The target is the molybdopterin synthase sulfur carrier subunit.

Target sequence: MVNVKFLARFRDITGKRSVSIEHNGSISDLMNTLTEKYGNEFKDALFDKKGNLRDYMKIIVNGEDVESNGGLESNVENNDEVVIFQTIAGG

Starting binder sequence: PTFDDLSPELQSRALNLMRREASEVFGFSEADVDRAVRIVLAQEPSLDDLAAKFMEALKRVESEKGDPKIGATEYKAVRNVVRAQLKALLQ

A model of the two together, with the target as the first chain:
Amino acid sequence: MVNVKFLARFRDITGKRSVSIEHNGSISDLMNTLTEKYGNEFKDALFDKKGNLRDYMKIIVNGEDVESNGGLESNVENNDEVVIFQTIAGG
Amino acid sequence: PTFDDLSPELQSRALNLMRREASEVFGFSEADVDRAVRIVLAQEPSLDDLAAKFMEALKRVESEKGDPKIGATEYKAVRNVVRAQLKALLQ
Repeated sequence: MVNVKFLARFRDITGKRSVSIEHNGSISDLMNTLTEKYGNEFKDALFDKKGNLRDYMKIIVNGEDVESNGGLESNVENNDEVVIFQTIAGG
Repeated sequence: PTFDDLSPELQSRALNLMRREASEVFGFSEADVDRAVRIVLAQEPSLDDLAAKFMEALKRVESEKGDPKIGATEYKAVRNVVRAQLKALLQ
């Protein structure tokens, strides 16, 4: 099971603080599973129309930004904690 | 080096970064963020500790309301993002 925590807009989109997802695969695969579960509003919040992760999106796995630690193709392990939120771009 | 060692411009930019993350990501009101900022600045924090002490202050402010909605995993994730953003700002 992977524990996914939602902050900011993603709490509003999903109506949930968190979910536990049975998942085996990459972070990218997990994001696709979540977009299938929560629909186009979730997908459009994460990805631009080219399919790229939006610059201000943060996906934090066990406290580490996925983009600093292997990227979206890195695997998710059982009992991983995943936090999804938008940060302030352009600071 | 401490927060007080920064120029007034950098102090303002660091505070604005932290305020916006707390309001946009966690949904704290301006009054709650203002209180957390006052708590942190009273401690004369080092730059290395600034993000962590801000999260502790937010946690304290949230707990005083008696219905905390943000977990330790979420605070850790946002702390690490804010720490990286502050480091980039202050270099």

All structures here are predictions, and every effect on binding is computed from them rather than measured.

Step 1. How do K69N and E74D together look for binding?

Result: Very poor; predicted binding deteriorates sharply. In the starting binder, Lys69 touches target Arg17 and hydrogen-bonds through its backbone to target Arg11. Binder Glu74 lies against target Lys5 and Leu7 and forms a salt bridge with that same Arg11. The variant cannot be placed reliably on the target. The shorter aspartate may lack the reach, but either replacement could be responsible.

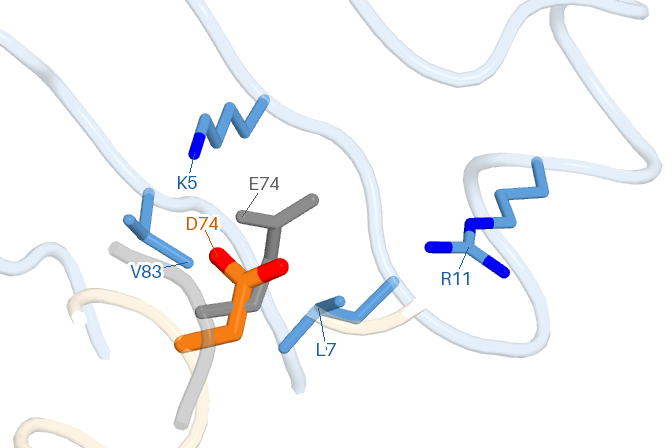
E74D near target Lys5, Leu7 and Arg11, with the old side chain gray, the new one orange and target residues blue. Each close-up shows one of several predicted models, with close polar atoms joined by dashes; only those that persist from model to model count as bonds in the text.

Step 2. Does the binder bind the target better with R20M and A77L?

Result: No, it is predicted to bind far worse. Binder Arg20 in helix 1 rests on target Ile88, and binder Ala77 in helix 4 fits against target Ile60 and Val83. No trustworthy complex emerges with both replaced, perhaps because leucine overfills the alanine's space.

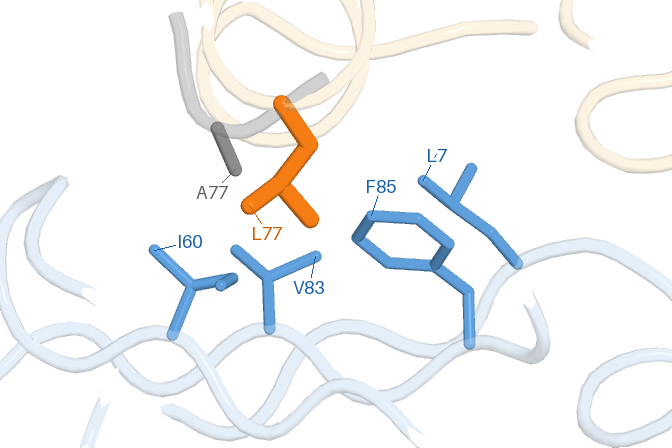
A77L, overlaid on the earlier pose, near target Ile60 and Val83.

Step 3. Assuming the variant with E21N and R60E were built, would it beat the running best at binding the target?

Result: Most likely, yes, by prediction, and both replacements carry forward. Binder Glu21 hydrogen-bonds to target Thr87 and the Ile88 backbone, whereas Asn21 only leans on Ile88. Binder Lys76 gains contact with target Gly63, while binder position 60, in helix 3, has no lasting target contact either way. These contacts do not readily explain the gain.

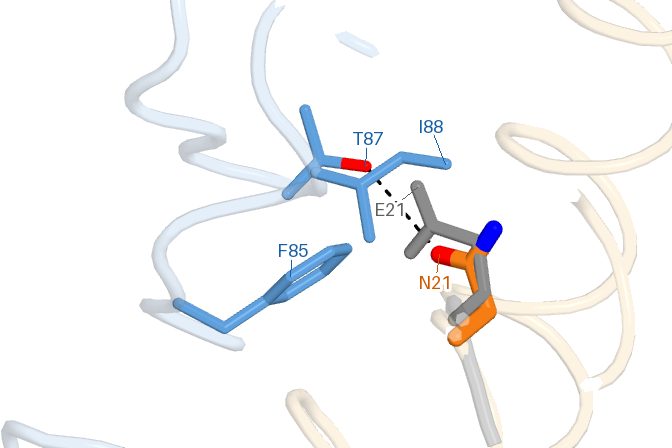
E21N beside target Thr87 and Ile88.

Step 4. If you tried K76H and Q85Y, what outcome for binding would you anticipate?

Result: A predicted decline. In the binder's helix 4, His76 only grazes target Gly63, and Tyr85 trades glutamine's hydrogen bond to target Thr87 for packing against Thr87 and Ala89. These losses may outweigh new contacts from binder Leu17 to target Ala89 and from binder Asn21 to the target's Ile88 backbone.

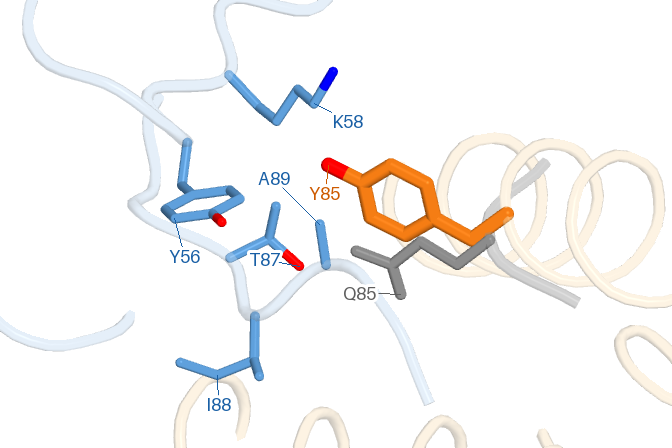
Q85Y near target Thr87, Ile88 and Ala89.

Step 5. How does V25L look for binding?

Result: Poor; modelled binding deteriorates. Binder Val25, in helix 1, nestles against target Leu7 and Phe85 and shares a backbone hydrogen bond with target Ala8. Leucine keeps only Phe85 of these, and its backbone bonds to target Arg11, which loses its links to binder Lys69 and Glu74. New polar contacts form with target Lys5 and Glu81, but the extra bulk seems to upset a close fit.

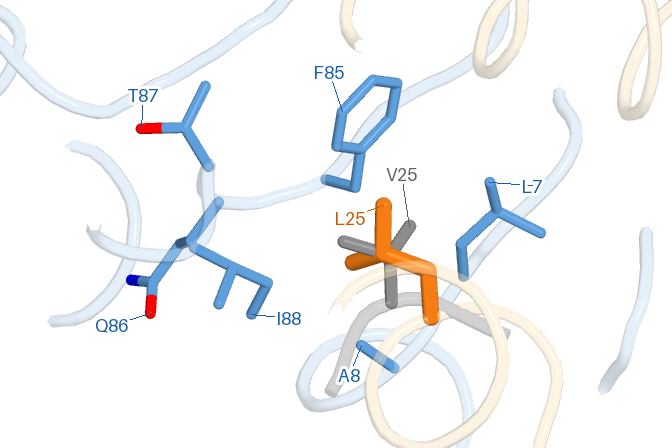
V25L beside target Leu7, Ala8 and Phe85.

Step 6. Does the binder bind the target better with Q85E?

Result: No, the prediction is worse. Binder position 85 hydrogen-bonds to target Thr87 with either side chain, so the contacts leave the decline unexplained. Since the two are nearly the same shape, the negative charge may be unwelcome here.

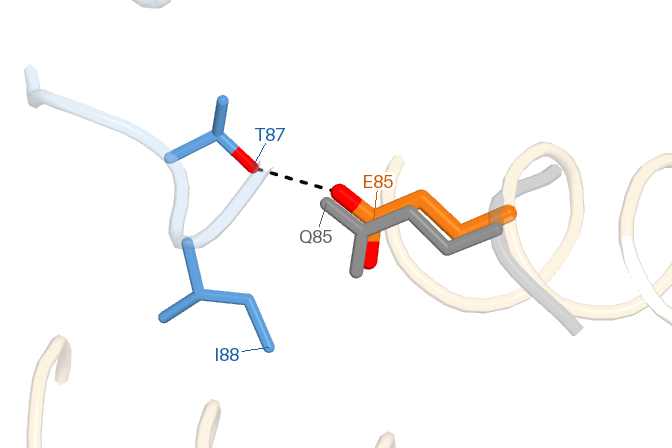
Q85E beside target Thr87 and Ile88.

Step 7. If built, would a variant with E74S and A77G beat the running best?

Result: Probably not; it is expected to fall far short, and no dependable binding arrangement is found. Serine cannot reproduce binder Glu74's salt bridge to target Arg11, and glycine removes the methyl group that binder Ala77 sets against target Ile60 and Val83. Glycine may also loosen helix 4.

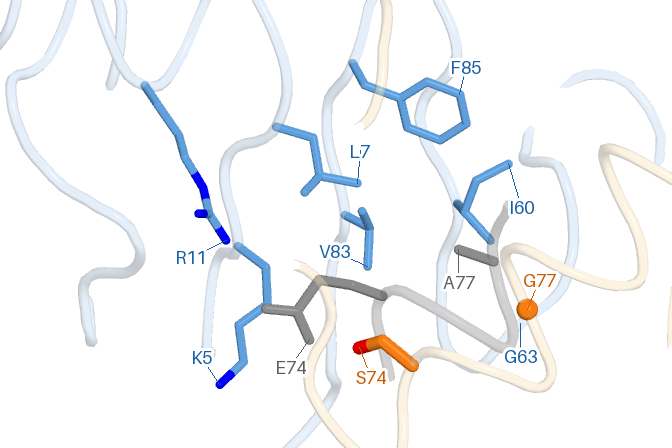
E74S and A77G, overlaid on the earlier pose, near target Leu7, Arg11, Ile60 and Val83.

Step 8. What would you anticipate for binding if you tried I70M and E74D?

Result: A steep predicted decline. The binder's loop residue Ile70 only brushes target Arg11, the salt-bridge partner of binder Glu74. The variant's position on the target is uncertain. This second setback involving E74D suggests that glutamate's length matters, though neither step isolates it.

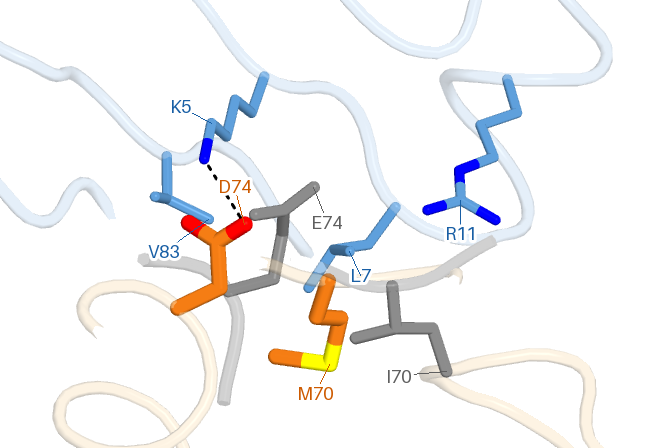
E74D and I70M near target Lys5, Leu7 and Arg11.

Step 9. How does T73K look for binding?

Result: Very poor; computed binding deteriorates greatly. Binder Thr73, in helix 4, touches target Glu81. Lysine keeps that contact and also reaches target Lys5, while the backbone of binder Lys69 bonds to target Arg17. Repulsion from the target's Lys5, or simple crowding, may outweigh any attraction to its Glu81.

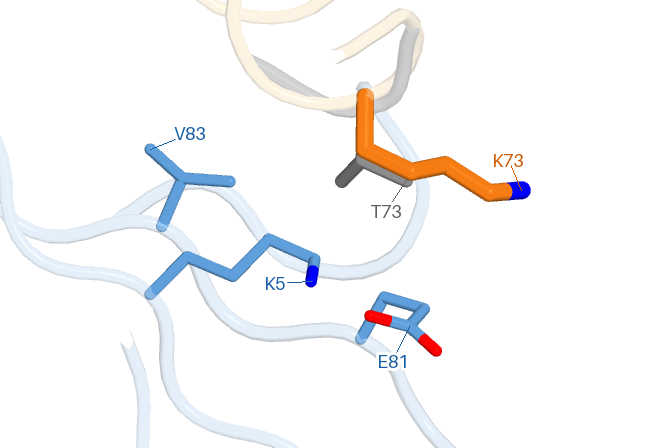
T73K beside target Lys5, Glu81 and Val83.

Step 10. Does the binder bind the target better with N21Y and V25W?

Result: No, far worse by prediction. Binder Asn21 lies against target Ile88, and binder Val25 against target Leu7 and Phe85. With two large aromatic side chains there, no convincing complex forms. Crowding is plausible, given that even leucine at position 25 is disfavored.

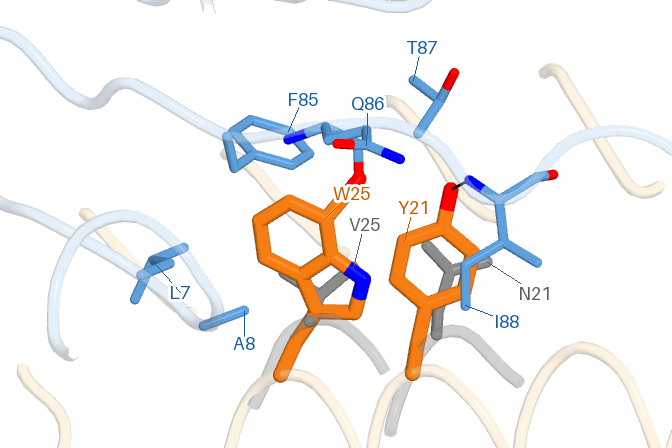
V25W and N21Y near target Leu7, Phe85, Thr87 and Ile88.

Step 11. Assuming the V78A variant were built, would it beat the running best?

Result: Probably not; it is predicted to fall short by a wide margin. Binder Val78, in helix 4, presses against target Phe85, and with alanine the binder has no reliable placement. Losing just two methyl groups has a large effect, suggesting that hydrophobic cover for this ring is central to the interface.

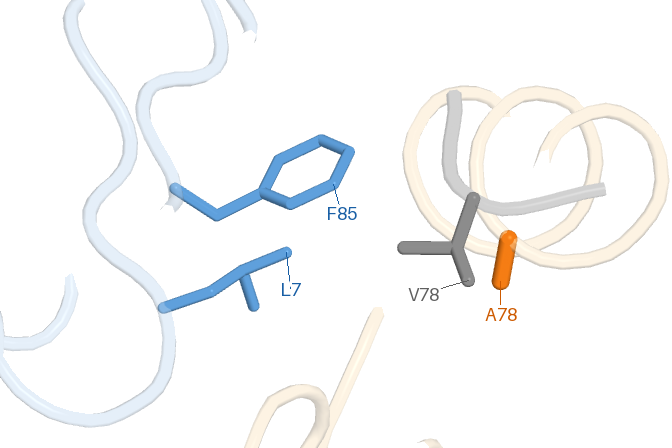
V78A beside target Leu7 and Phe85.

Step 12. If you tried R20A and T73V, what outcome for binding would you anticipate?

Result: A predicted improvement, and both join the running best. Binder Ala20 still meets target Ile88, while binder Val73 adds target Lys5 to threonine's contact with Glu81. Binder Val81 gains target Thr87, and binder Lys76 leaves target Gly63. Uncharged valine may suit the hydrocarbon stems of target Lys5 and Glu81, though R20A could also be responsible.

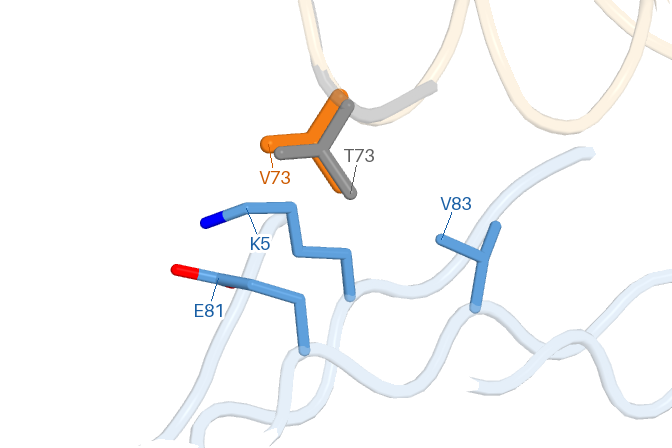
T73V beside target Lys5, Glu81 and Val83.

Step 13. How does D34S look for binding?

Result: Unremarkable, with predicted binding about the same, so it is not kept. Binder position 34, in helix 2, makes no persistent target contact with either side chain.

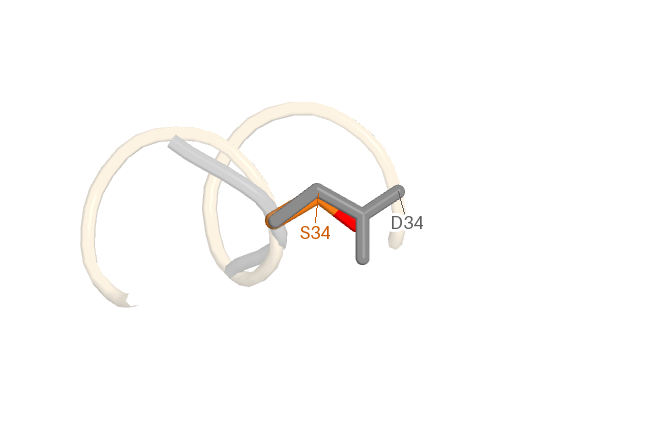
D34S, with no target residue close enough to draw.

Step 14. Does the binder bind the target better with N21F and V73T?

Result: No, it is expected to bind worse. Binder Phe21 lies against target Thr87 and Ile88 but cannot make the hydrogen bond that Asn21 now offers Thr87. Binder Thr73 keeps valine's neighbors, target Lys5 and Glu81, while binder Val81 loses target Thr87. The missing bond, the return to threonine or both may be the cause.

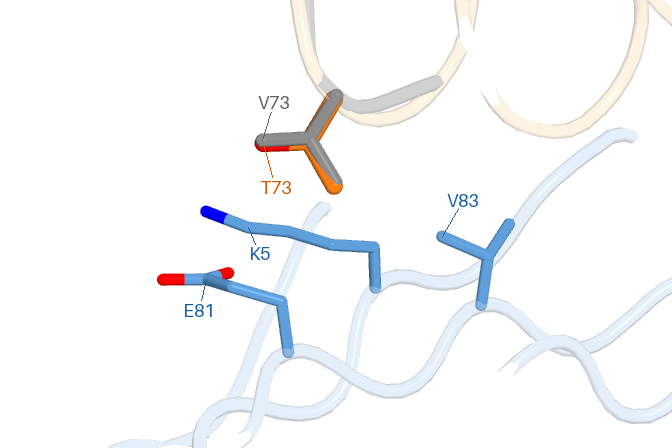
V73T beside target Lys5, Glu81 and Val83.

Step 15. If built, would a variant with I70Y and Q85E beat the running best?

Result: Probably not; its modelled binding falls short. Binder Tyr70 reaches target Leu7 and Arg11, where isoleucine hardly made contact. However, binder Glu85 loses glutamine's hydrogen bonds to target Thr87 and the Ile88 backbone, and binder Asn21 and Val81 also lose their links to Thr87. Q85E is the likelier cause, since it is unfavorable alone.

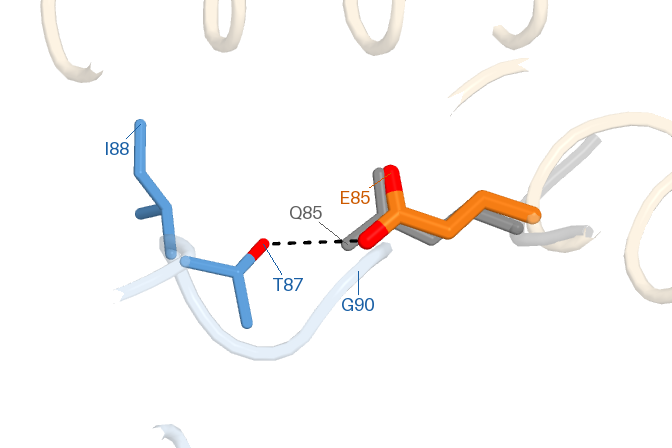
Q85E near target Thr87, Ile88 and Gly90.

Step 16. What would you anticipate for binding if you tried M55F?

Result: A computed improvement, and the replacement is kept. Binder position 55, in helix 3, has no stable target contact before or after. Elsewhere, binder Leu17 and Lys76 meet target Ala89 and Gly63 respectively, and binder Asn21 bonds to the target's Ile88 backbone. Binder Val25 loses its bond to target Ala8, and binder Lys69 stops bonding to target Arg11 and resting on Arg17. Phenylalanine may act indirectly, adjusting how the helices sit together.

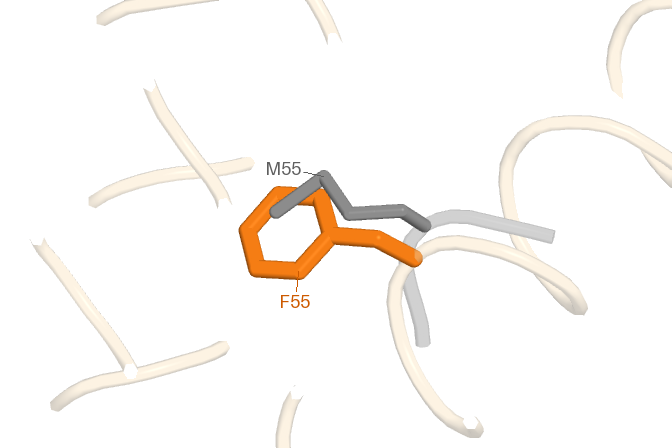
M55F, with no target residue close enough to draw.

The best design overall carries R20A, E21N, M55F, R60E and T73V, and is predicted to bind far better than the start, with a confidently modelled interface.

Final binder sequence: PTFDDLSPELQSRALNLMRANASEVFGFSEADVDRAVRIVLAQEPSLDDLAAKFFEALKEVESEKGDPKIGAVEYKAVRNVVRAQLKALLQ

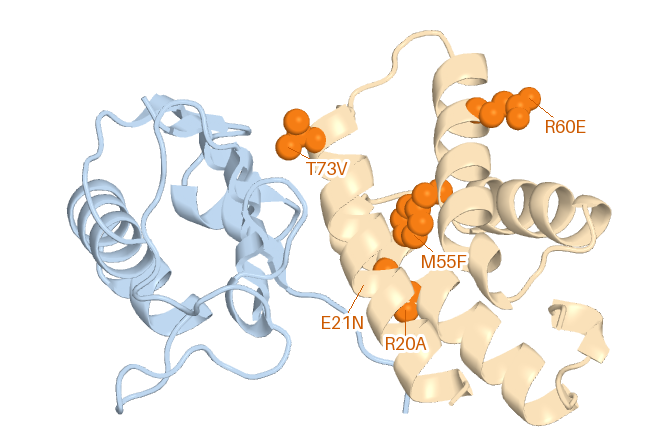
The final complex, with the target pale blue, the binder pale orange and side chains that differ from the start as orange spheres.

The predictions favor a binder that covers the target's Leu7, Ile60, Val83 and Phe85 with closely fitting hydrophobic side chains, here Val25, Phe26, Ala77, Val78 and Val81. Size matters in both directions: enlarging binder Val25 or shrinking Val78 weakens predicted binding. Variants replacing binder Ala77 or Glu74 all fare much worse, so alanine and glutamate are the safer choices, although neither is replaced alone.

Near target Thr87 and Ile88, the predictions favor neutral hydrogen-bonding amides, the binder's Asn21 and Gln85, with alanine sufficient at position 20. Beside target Lys5 and Glu81, they favor a small, uncharged residue at binder position 73, and away from the interface they favor the binder's Phe55. They argue against lysine at binder position 73, glutamate at 85 and extra bulk where the helices already lie close to the target.